Editing a minibinder against SoxZ

The target was SoxZ, a thiosulfate oxidation carrier complex protein from Alphaproteobacteria: MKKPPRIKLPEAINPGQIIEVKTLATHVMETGNRKDGTGKIIPRNIIHTFTATFEGEEVFSATLGSGIAANPYIAFFMKVPGPGTLTLTWLDDAGTTTVEKVPLSVA

The starting design was a 65-residue minibinder: MKIRVKVEDGTLNVYTDDGSVYTDPYPYYDEDDDVKIYTVAFEVDDVPYKVVIISSANDDYDDFN

This is the structural model for those sequences.
């Protein structure tokens, strides 16, 4: 991945708060329907699985299809019971796993 | 609480731990920019939750800024 994913969280988080997590991945999201200059199908390569885990517990996951275009944006809500690490994982058809670990502090 | 979502056939389906399913069968579509926005908002025990997925052919389209 040429660019790391972008992740946006609220600046201040209270214990037990429900927050919005905004993510933006940089990825071609090749559909498998496009042909190259010789008429050959360009193989599908999409992020098909996105997972969010907080302190070992999965809080959100998404399964994407080839209808999602390049650089997918995913936003979700999660409860933050206390401080800990949010781990975000993007898995694509090439077997590439991108992992972002985001420490969450609470007031 | 764990939220699982699946985007299939132009529909965002949201599954929660209690077996509930929430659906956006009509995502917002901007023909000029070729942008589709899937949004499902729901409540669990009077607590609001939301899922947004944006599909855009435009490299620079996002909701970050």
């Amino acid at each position: 991945m040429k660019k790391p994913p972008r992740i946006k969280l609220p600046e201040a988080i209270n214990p037990g708060q429900i927050i919005e997590v905004k993510t933006l991945a940089t990825h071609v999201m090749e559909t498998g329907n496009r042909k190259d200059g010789t008429g050959k199908i360009i193989p599908r390569n999409i992020i098909h699985t996105f997972t969010a885990t907080f302190e070992g517990e999965e809080v959100f996951s998404a399964t994407l299809g080839s209808g999602i275009a390049a650089n997918p944006y995913i936003a979700f809500f999660m409860k933050v019971p206390g401080p800990g690490t949010l781990t975000l994982t993007w898995l694509d058809d090439a077997g590439t796993t991108t992992v972002e670990k985001v420490p969450l502090s609470v007031a | 609480m764990k939220i699982r979502v699946k985007v299939e056939d132009g529909t965002l389906n949201v599954y929660t731990d209690d077996g509930s399913v929430y659906t956006d069968p009509y995502p917002y579509y901007d023909e000029d920019d070729d942008v589709k926005i899937y949004t499902v908002a729901f409540e669990v025990d009077d607590v609001p939750y939301k899922v947004v997925i944006i599909s855009s052919a435009n490299d620079d389209y996002d909701d970050f800024n």

The site lay mostly along the target's β-strands. Binder strand 1 made backbone hydrogen bonds with target V59, S61 and T63, while binder strand 6 paired with target Y73, A75 and F77. The binder's C-terminal tail reached a patch around target R6, K22 and L24. All structures and binding outcomes here were computed predictions, with no affinity measurements behind them. Below, residues belong to the binder unless marked as the target's.

Round 1 applied V5I+I54V to the starting design. V5 had touched target F60 and A62, and I54 had paired with target Y73. Predicted binding was weaker. I5 lost target F60, and backbone bonds to target S61, Y73 and F77 disappeared. The larger residue at position 5 may have crowded the strand pairing, though I54V could also have contributed.

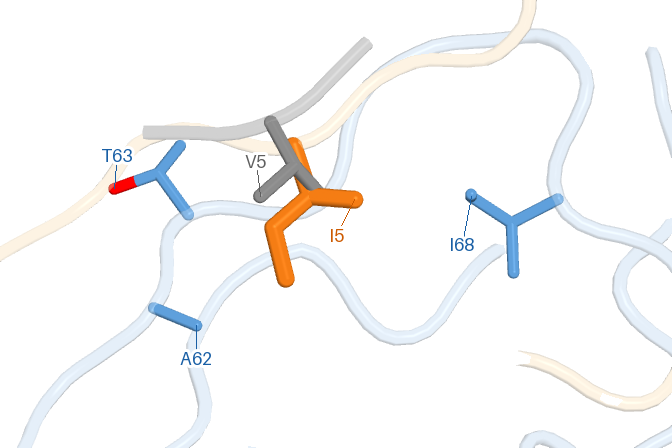
V5I near target A62, T63 and I68, with the old binder laid onto the new pose (old side chain gray, new orange, target residues blue). The close-ups each come from a single predicted structure, whose polar contacts are dashed; the description keeps to bonds found in a majority of the models.

Round 2 tried I37V+P48E. I37 had no steady target contact, and P48 only grazed target I18 and F77. Predicted binding was about the same, so the starting design stayed. V37 made no lasting contact and E48 merely brushed target F77, suggesting that both positions were peripheral.

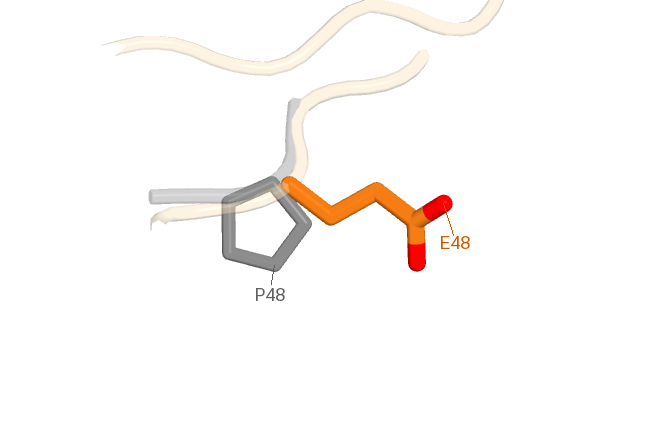
P48E, with no target residue close enough to draw.

Round 3 made S55L+F64D. S55 had hydrogen-bonded to the backbone of target G67 and A69, while F64 nestled among target R6, I7, K8, K22, T23, L24 and Y73. The pair was expected to hurt badly. The binder could no longer be placed reliably, leaving only chemistry to argue from: leucine lacks serine's hydroxyl, and aspartate cannot supply the broad nonpolar face of a phenyl ring. Either loss might have been decisive.

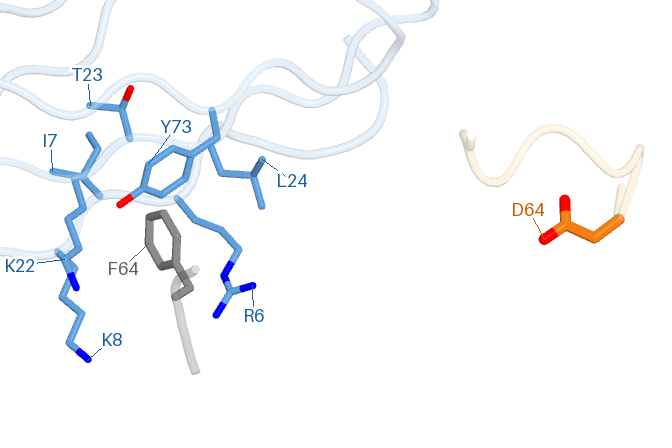
F64D, with the variant laid onto the earlier pose, among target residues including R6, K22, L24 and Y73.

Round 4 introduced V5A+K6V in strand 1, where V5 lay against target F60 and A62 and K6 against target T63. Predicted binding was stronger, and this became the running best. Both positions kept their contacts. Elsewhere, K2 gained a salt bridge to target E58, I53 reached target L64, and D63 made a backbone hydrogen bond to target K22. Alanine may have let the strands settle together, or valine's preference for β-structure may have steadied them.

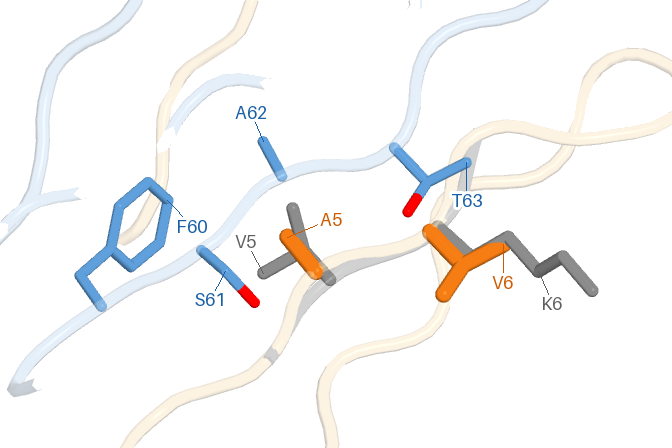
V5A+K6V beside target F60, S61, A62 and T63.

Round 5 combined Y22F+D32K+Y49W+D63P. Y49 had rested on target I18 and F77, and D63 had contacted target K22 and Y73; the other two had no steady partners. Predicted binding hardly moved, and the edits were dropped. W49 added target M78, P63 traded the bond to target K22 for packing on target L24, and V7 paired with target G65. The added contacts evidently brought no net benefit.

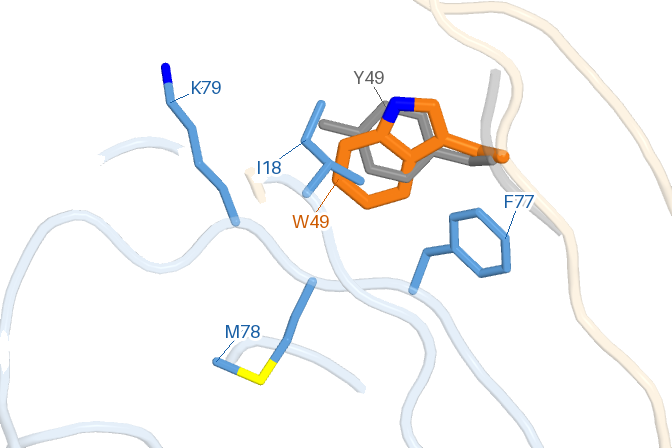
Y49W beside target I18, F77, M78 and K79.

Round 6 tested A5V+V6S+V51A+S56A. A5 and V51 had both touched target F60, V6 lay on target T63, and S56 skimmed target A69 and A70. Predicted binding was far weaker. V5 and A51 still met target F60, but S6 scarcely reached target T63, V52 lost target Y73, and D63 lost its bond to target K22. Adding bulk at position 5 while removing it at 51 may have upset the fit around target F60.

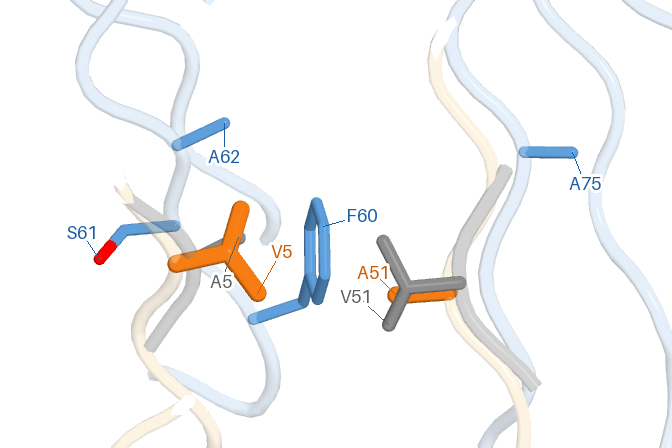
A5V+V51A near target F60, S61, A62 and A75.

In round 7 the edits were V6I+K50R, at residues that touched target T63 and F77, respectively. They were expected to make little difference and were not kept. Both contacts survived, and R50 added a salt bridge to target E20 and a backbone bond to target F77. Surface salt bridges compete with water, which might explain the lack of gain.

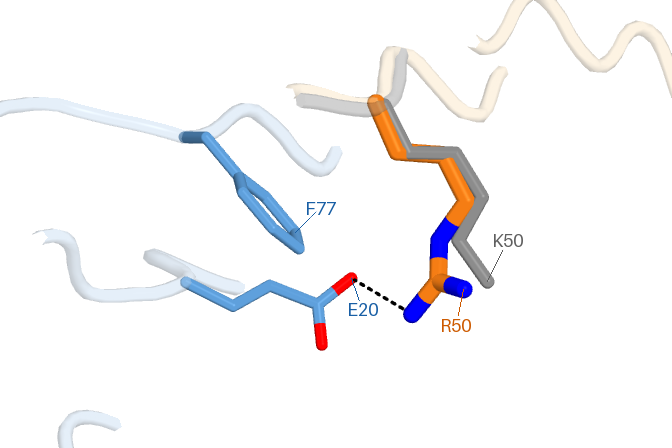
K50R beside target E20 and F77.

Round 8 brought together A41P+Y49W+K50R+D62N. A41 had no steady contact, Y49 and K50 shared target F77, and D62 lay against target L24 and Y73. The set was expected to help, and it became the running best. W49 reached target M78, R50 bridged to target E20, and N62 kept only target Y73. The backbone bond of D63 moved from target K22 to target K8, while Y38 and I53 lost some packing. Since Y49W and K50R had each appeared in a neutral round, the gain may have needed their combination or the other edits.

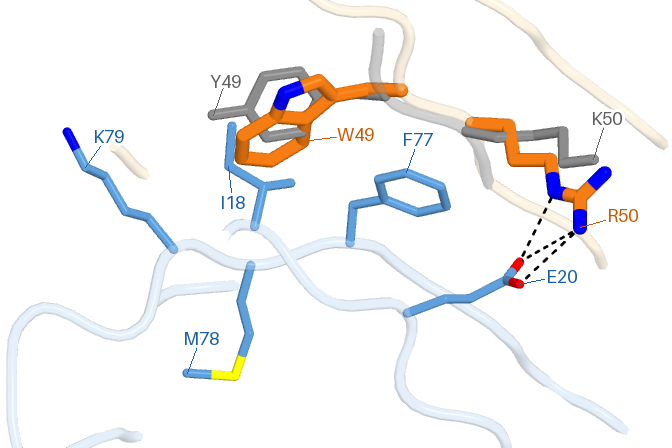
K50R+Y49W with target I18, E20, F77, M78 and K79.

Round 9 made R4S+A5V. By then R4 only grazed target S61, while A5 sat against target F60 and A62. Predicted binding weakened. S4 and V5 kept those contacts, but neighboring V6 came off target T63. This again suggested limited room at position 5, although the loss of arginine was not tested separately.

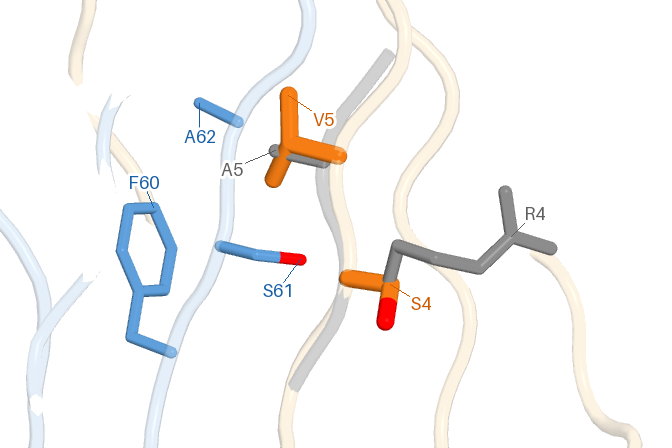
A5V+R4S beside target F60, S61 and A62.

Round 10 tried R50L+F64Y. R50 had bridged to target E20 and lain on target F77, and F64 had filled the patch around target L24. The result was much weaker predicted binding. L50 kept target F77 without the salt bridge, Y64 had no steady contact, and N62 and D63 lost contacts too. The patch may have had no place for tyrosine's hydroxyl, releasing the tail.

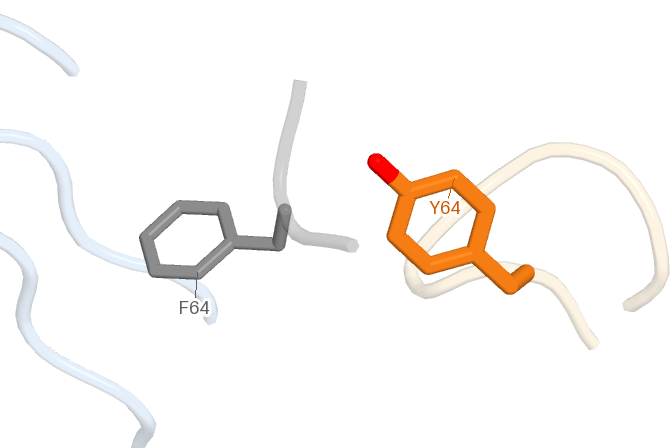
F64Y, with the old binder laid onto the new pose and no target residue close enough to draw.

Round 11 tested V6I+S56A. V6 had touched target T63, and S56 had brushed the target loop from A69 to N71. Predicted binding was essentially unchanged, and the running best stood. I6 and A56 made much the same contacts, so these substitutions appeared to be tolerated.

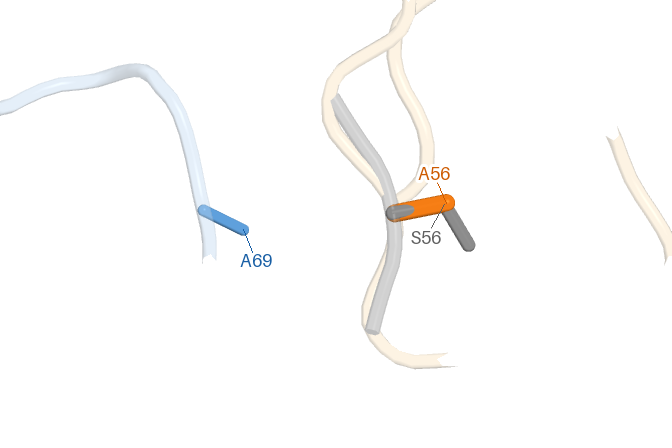
S56A beside target A69.

Round 12 paired T16L+Y38W. T16 had no steady target partner, and Y38, in strand 5, by then scarcely reached target I68. Predicted binding strengthened, and both edits were carried forward. W38 settled on target I68, although V7 lost target L64 and I68 and I53 lost target I74. The larger indole ring plausibly covered the nonpolar loop residue better. L16 made no steady contact, but an effect on the binder's fold could not be excluded.

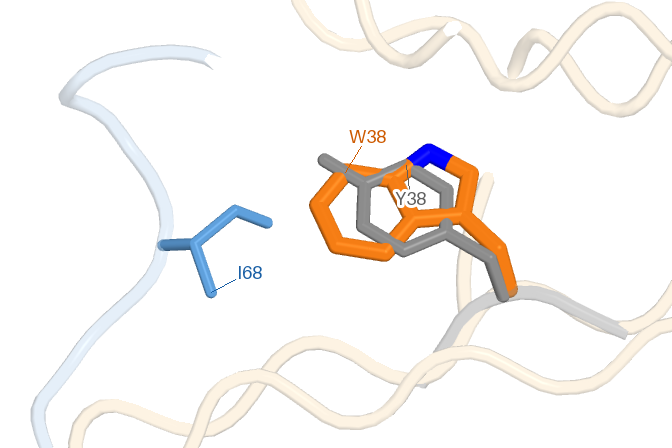
Y38W beside target I68.

Round 13 applied E8D+L12V+Y26V+S56A. Of these residues, only S56 had even a light contact, with target A69 to N71. The edits were expected to hurt. None added a contact, and distant D63 lost its backbone bond to target K8 and a salt bridge to target K22. The local contacts did not explain the result; smaller side chains may have loosened the binder's own structure.

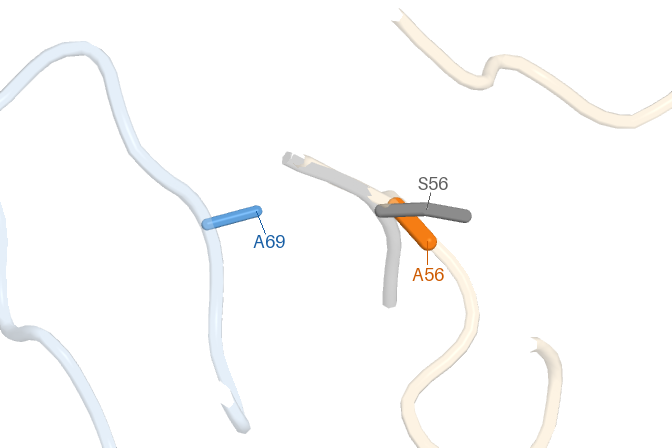
S56A near target A69.

Round 14 made R4K+R50I+D63Y+F64Y. R4 had grazed target S61, R50 had bridged to target E20, D63 had bonded to target K8, K22 and Y73, and F64 had occupied its patch. Predicted binding came out weaker. I50 lost the bridge, Y63 touched only target L24, and Y64 retained just target K8 and L24. As in round 10, tyrosine seemed a poor substitute at 64, but R50 had been removed both times as well.

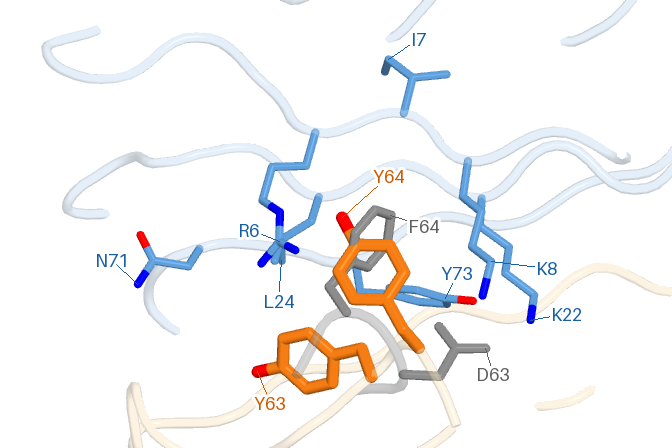
F64Y+D63Y among target residues including R6, K8, K22, L24 and Y73.

Round 15 introduced Y15F+S20R in strands 2 and 3, where neither residue steadily touched the target. The pair was expected neither to help nor to hurt, and was left behind. F15 and R20 also stayed out of the interface, the likely reason that little changed.

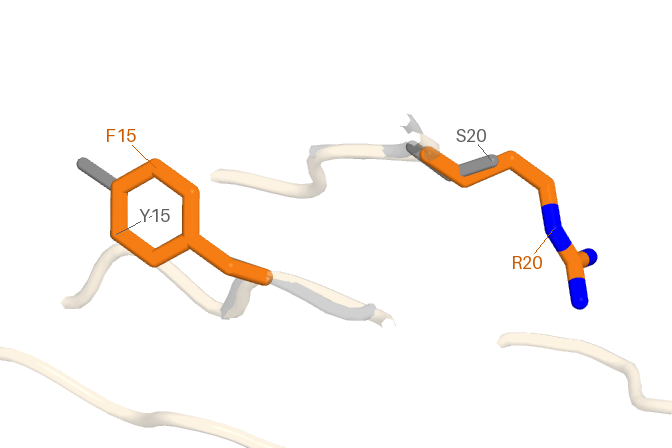
Y15F+S20R, with no target residue near enough to show.

Round 16 combined W38S+V47I+R50P+A57S. W38 had covered target I68, V47 had met target I18, R50 had held target E20 and F77, and A57 had skimmed target A69 and A70. Predicted binding was far weaker. The binder shifted, S38 and P50 lost hold of the target, I47 only grazed it, and W49 lost its packing. Proline lacks a backbone NH and may have distorted strand 6, while serine was probably too small to cover target I68.

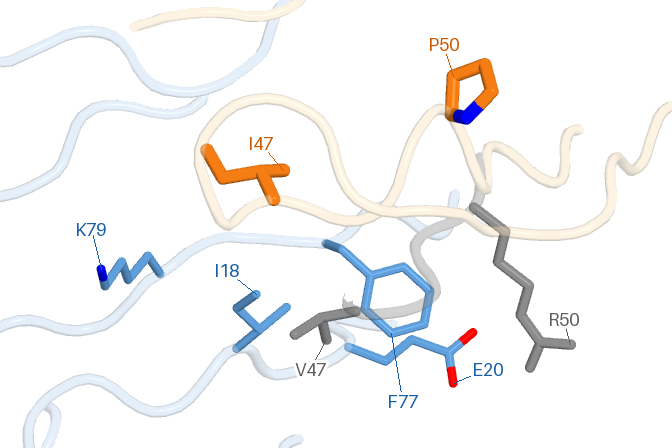
R50P+V47I near target I18, E20, F77 and K79.

Round 17 tried I3R+D63V. I3 had lain against target F60, and D63 had bonded to target K8, K22 and Y73. These edits were expected to hurt greatly. R3 kept the strand pairing and bonded to the backbone of target V59 and F77, but lost the packing on target F60. V63 made no steady contact, and N62 left target Y73. Placing a charge at a nonpolar spot was probably costly, and a looser tail may have added to the cost.

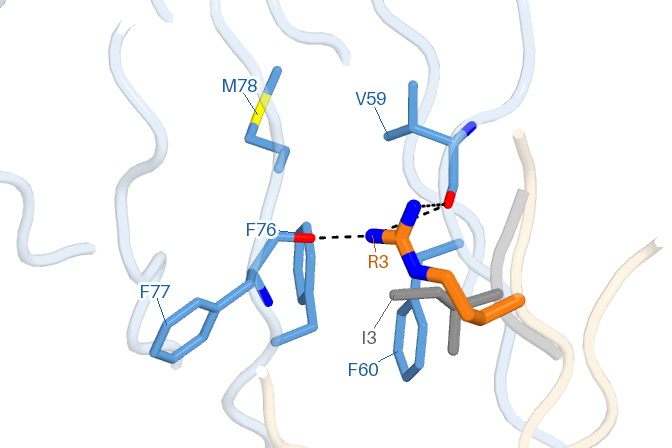
I3R among target V59, F60, F76, F77 and M78.

Round 18 tested V6I+K36L+W38Y+N62D. V6, W38 and N62 had touched target T63, I68 and Y73, respectively, and K36 had no steady partner. Predicted binding was weaker. I6 and Y38 kept their partners and D62 formed a salt bridge with target R6, but D63 lost its bond to target K8 and its bridge to target K22. Reversing earlier edits at 38 and 62 may have undone part of those rounds' gains.

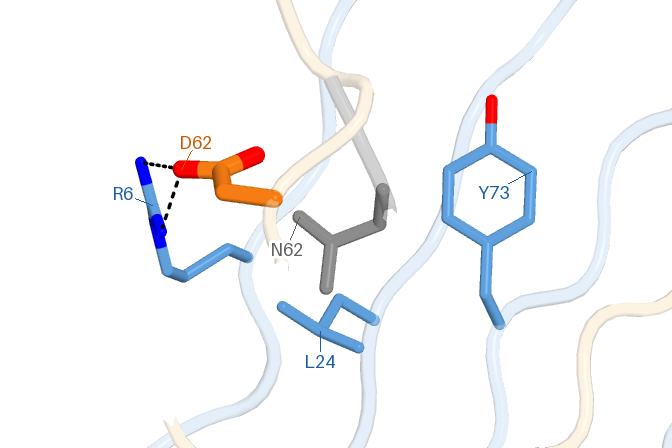
N62D near target R6, L24 and Y73.

Round 19 made V6S+D24A+A57D+D63P. V6 had touched target T63, D24 had no steady contact, A57 had brushed target A69 and A70, and D63 had bonded to target K8, K22 and Y73. Predicted binding was stronger, giving a new running best. S6 only grazed target T63, D57 hydrogen-bonded to the backbone of target A70, and P63 rested on target L24 and Y73. V7 and K36 gained bonds to the backbone of target G65 and G67, though S55, N62 and F64 lost some contact. A better grip on the target loop or a stiffer tail could have contributed, but D63P had also appeared in a neutral set and V6S in a much weaker one.

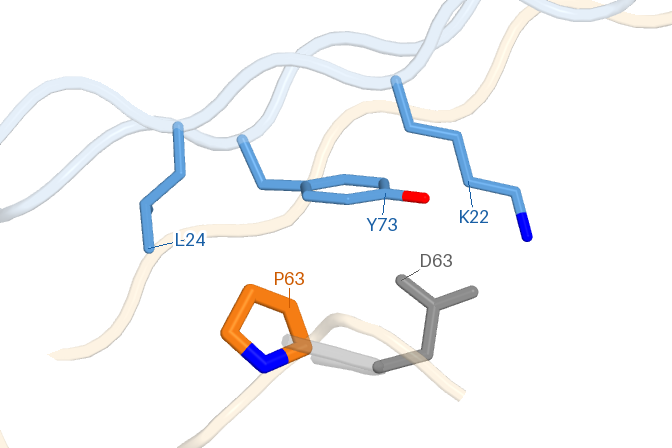
D63P beside target K22, L24 and Y73.

The round 19 design was the overall best, with far stronger predicted binding than the start. It carried V5A+K6S+T16L+D24A+Y38W+A41P+Y49W+K50R+A57D+D62N+D63P.

Its sequence was: MKIRASVEDGTLNVYLDDGSVYTAPYPYYDEDDDVKIWTVPFEVDDVPWRVVIISSDNDDYNPFN

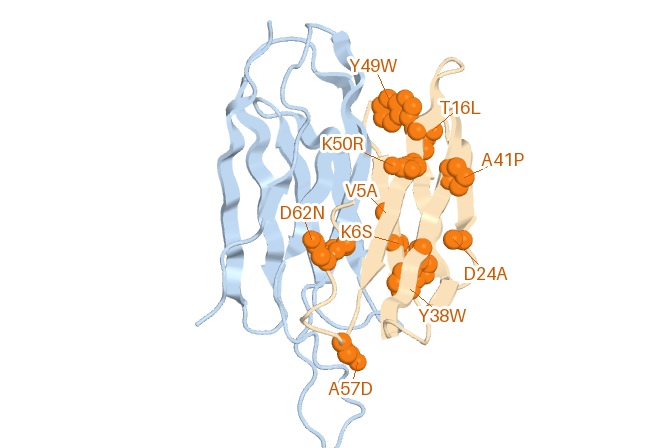
The whole final complex, with the target pale blue, the binder pale orange and side chains that differ from the start as orange spheres.

Because edits always came in groups, the preferences at single positions remained inferences. The predictions favored a binder that paired strands 1 and 6 with the target's strands and surrounded target F60 with nonpolar side chains: I3, V51 and a small alanine at 5. They favored designs with tryptophan at 38 over target I68, tryptophan at 49 against target I18, F77 and M78, and arginine at 50 beside target E20. Polar S55 and D57 suited the backbone of the target loop, while the tail did best with phenylalanine at 64 and accepted proline at 63 against target L24 and Y73. The changes to avoid, on these predictions, were extra bulk at 5, a charge at 3, proline or an aliphatic residue at 50, a small residue at 38, leucine at 55, and tyrosine or aspartate at 64.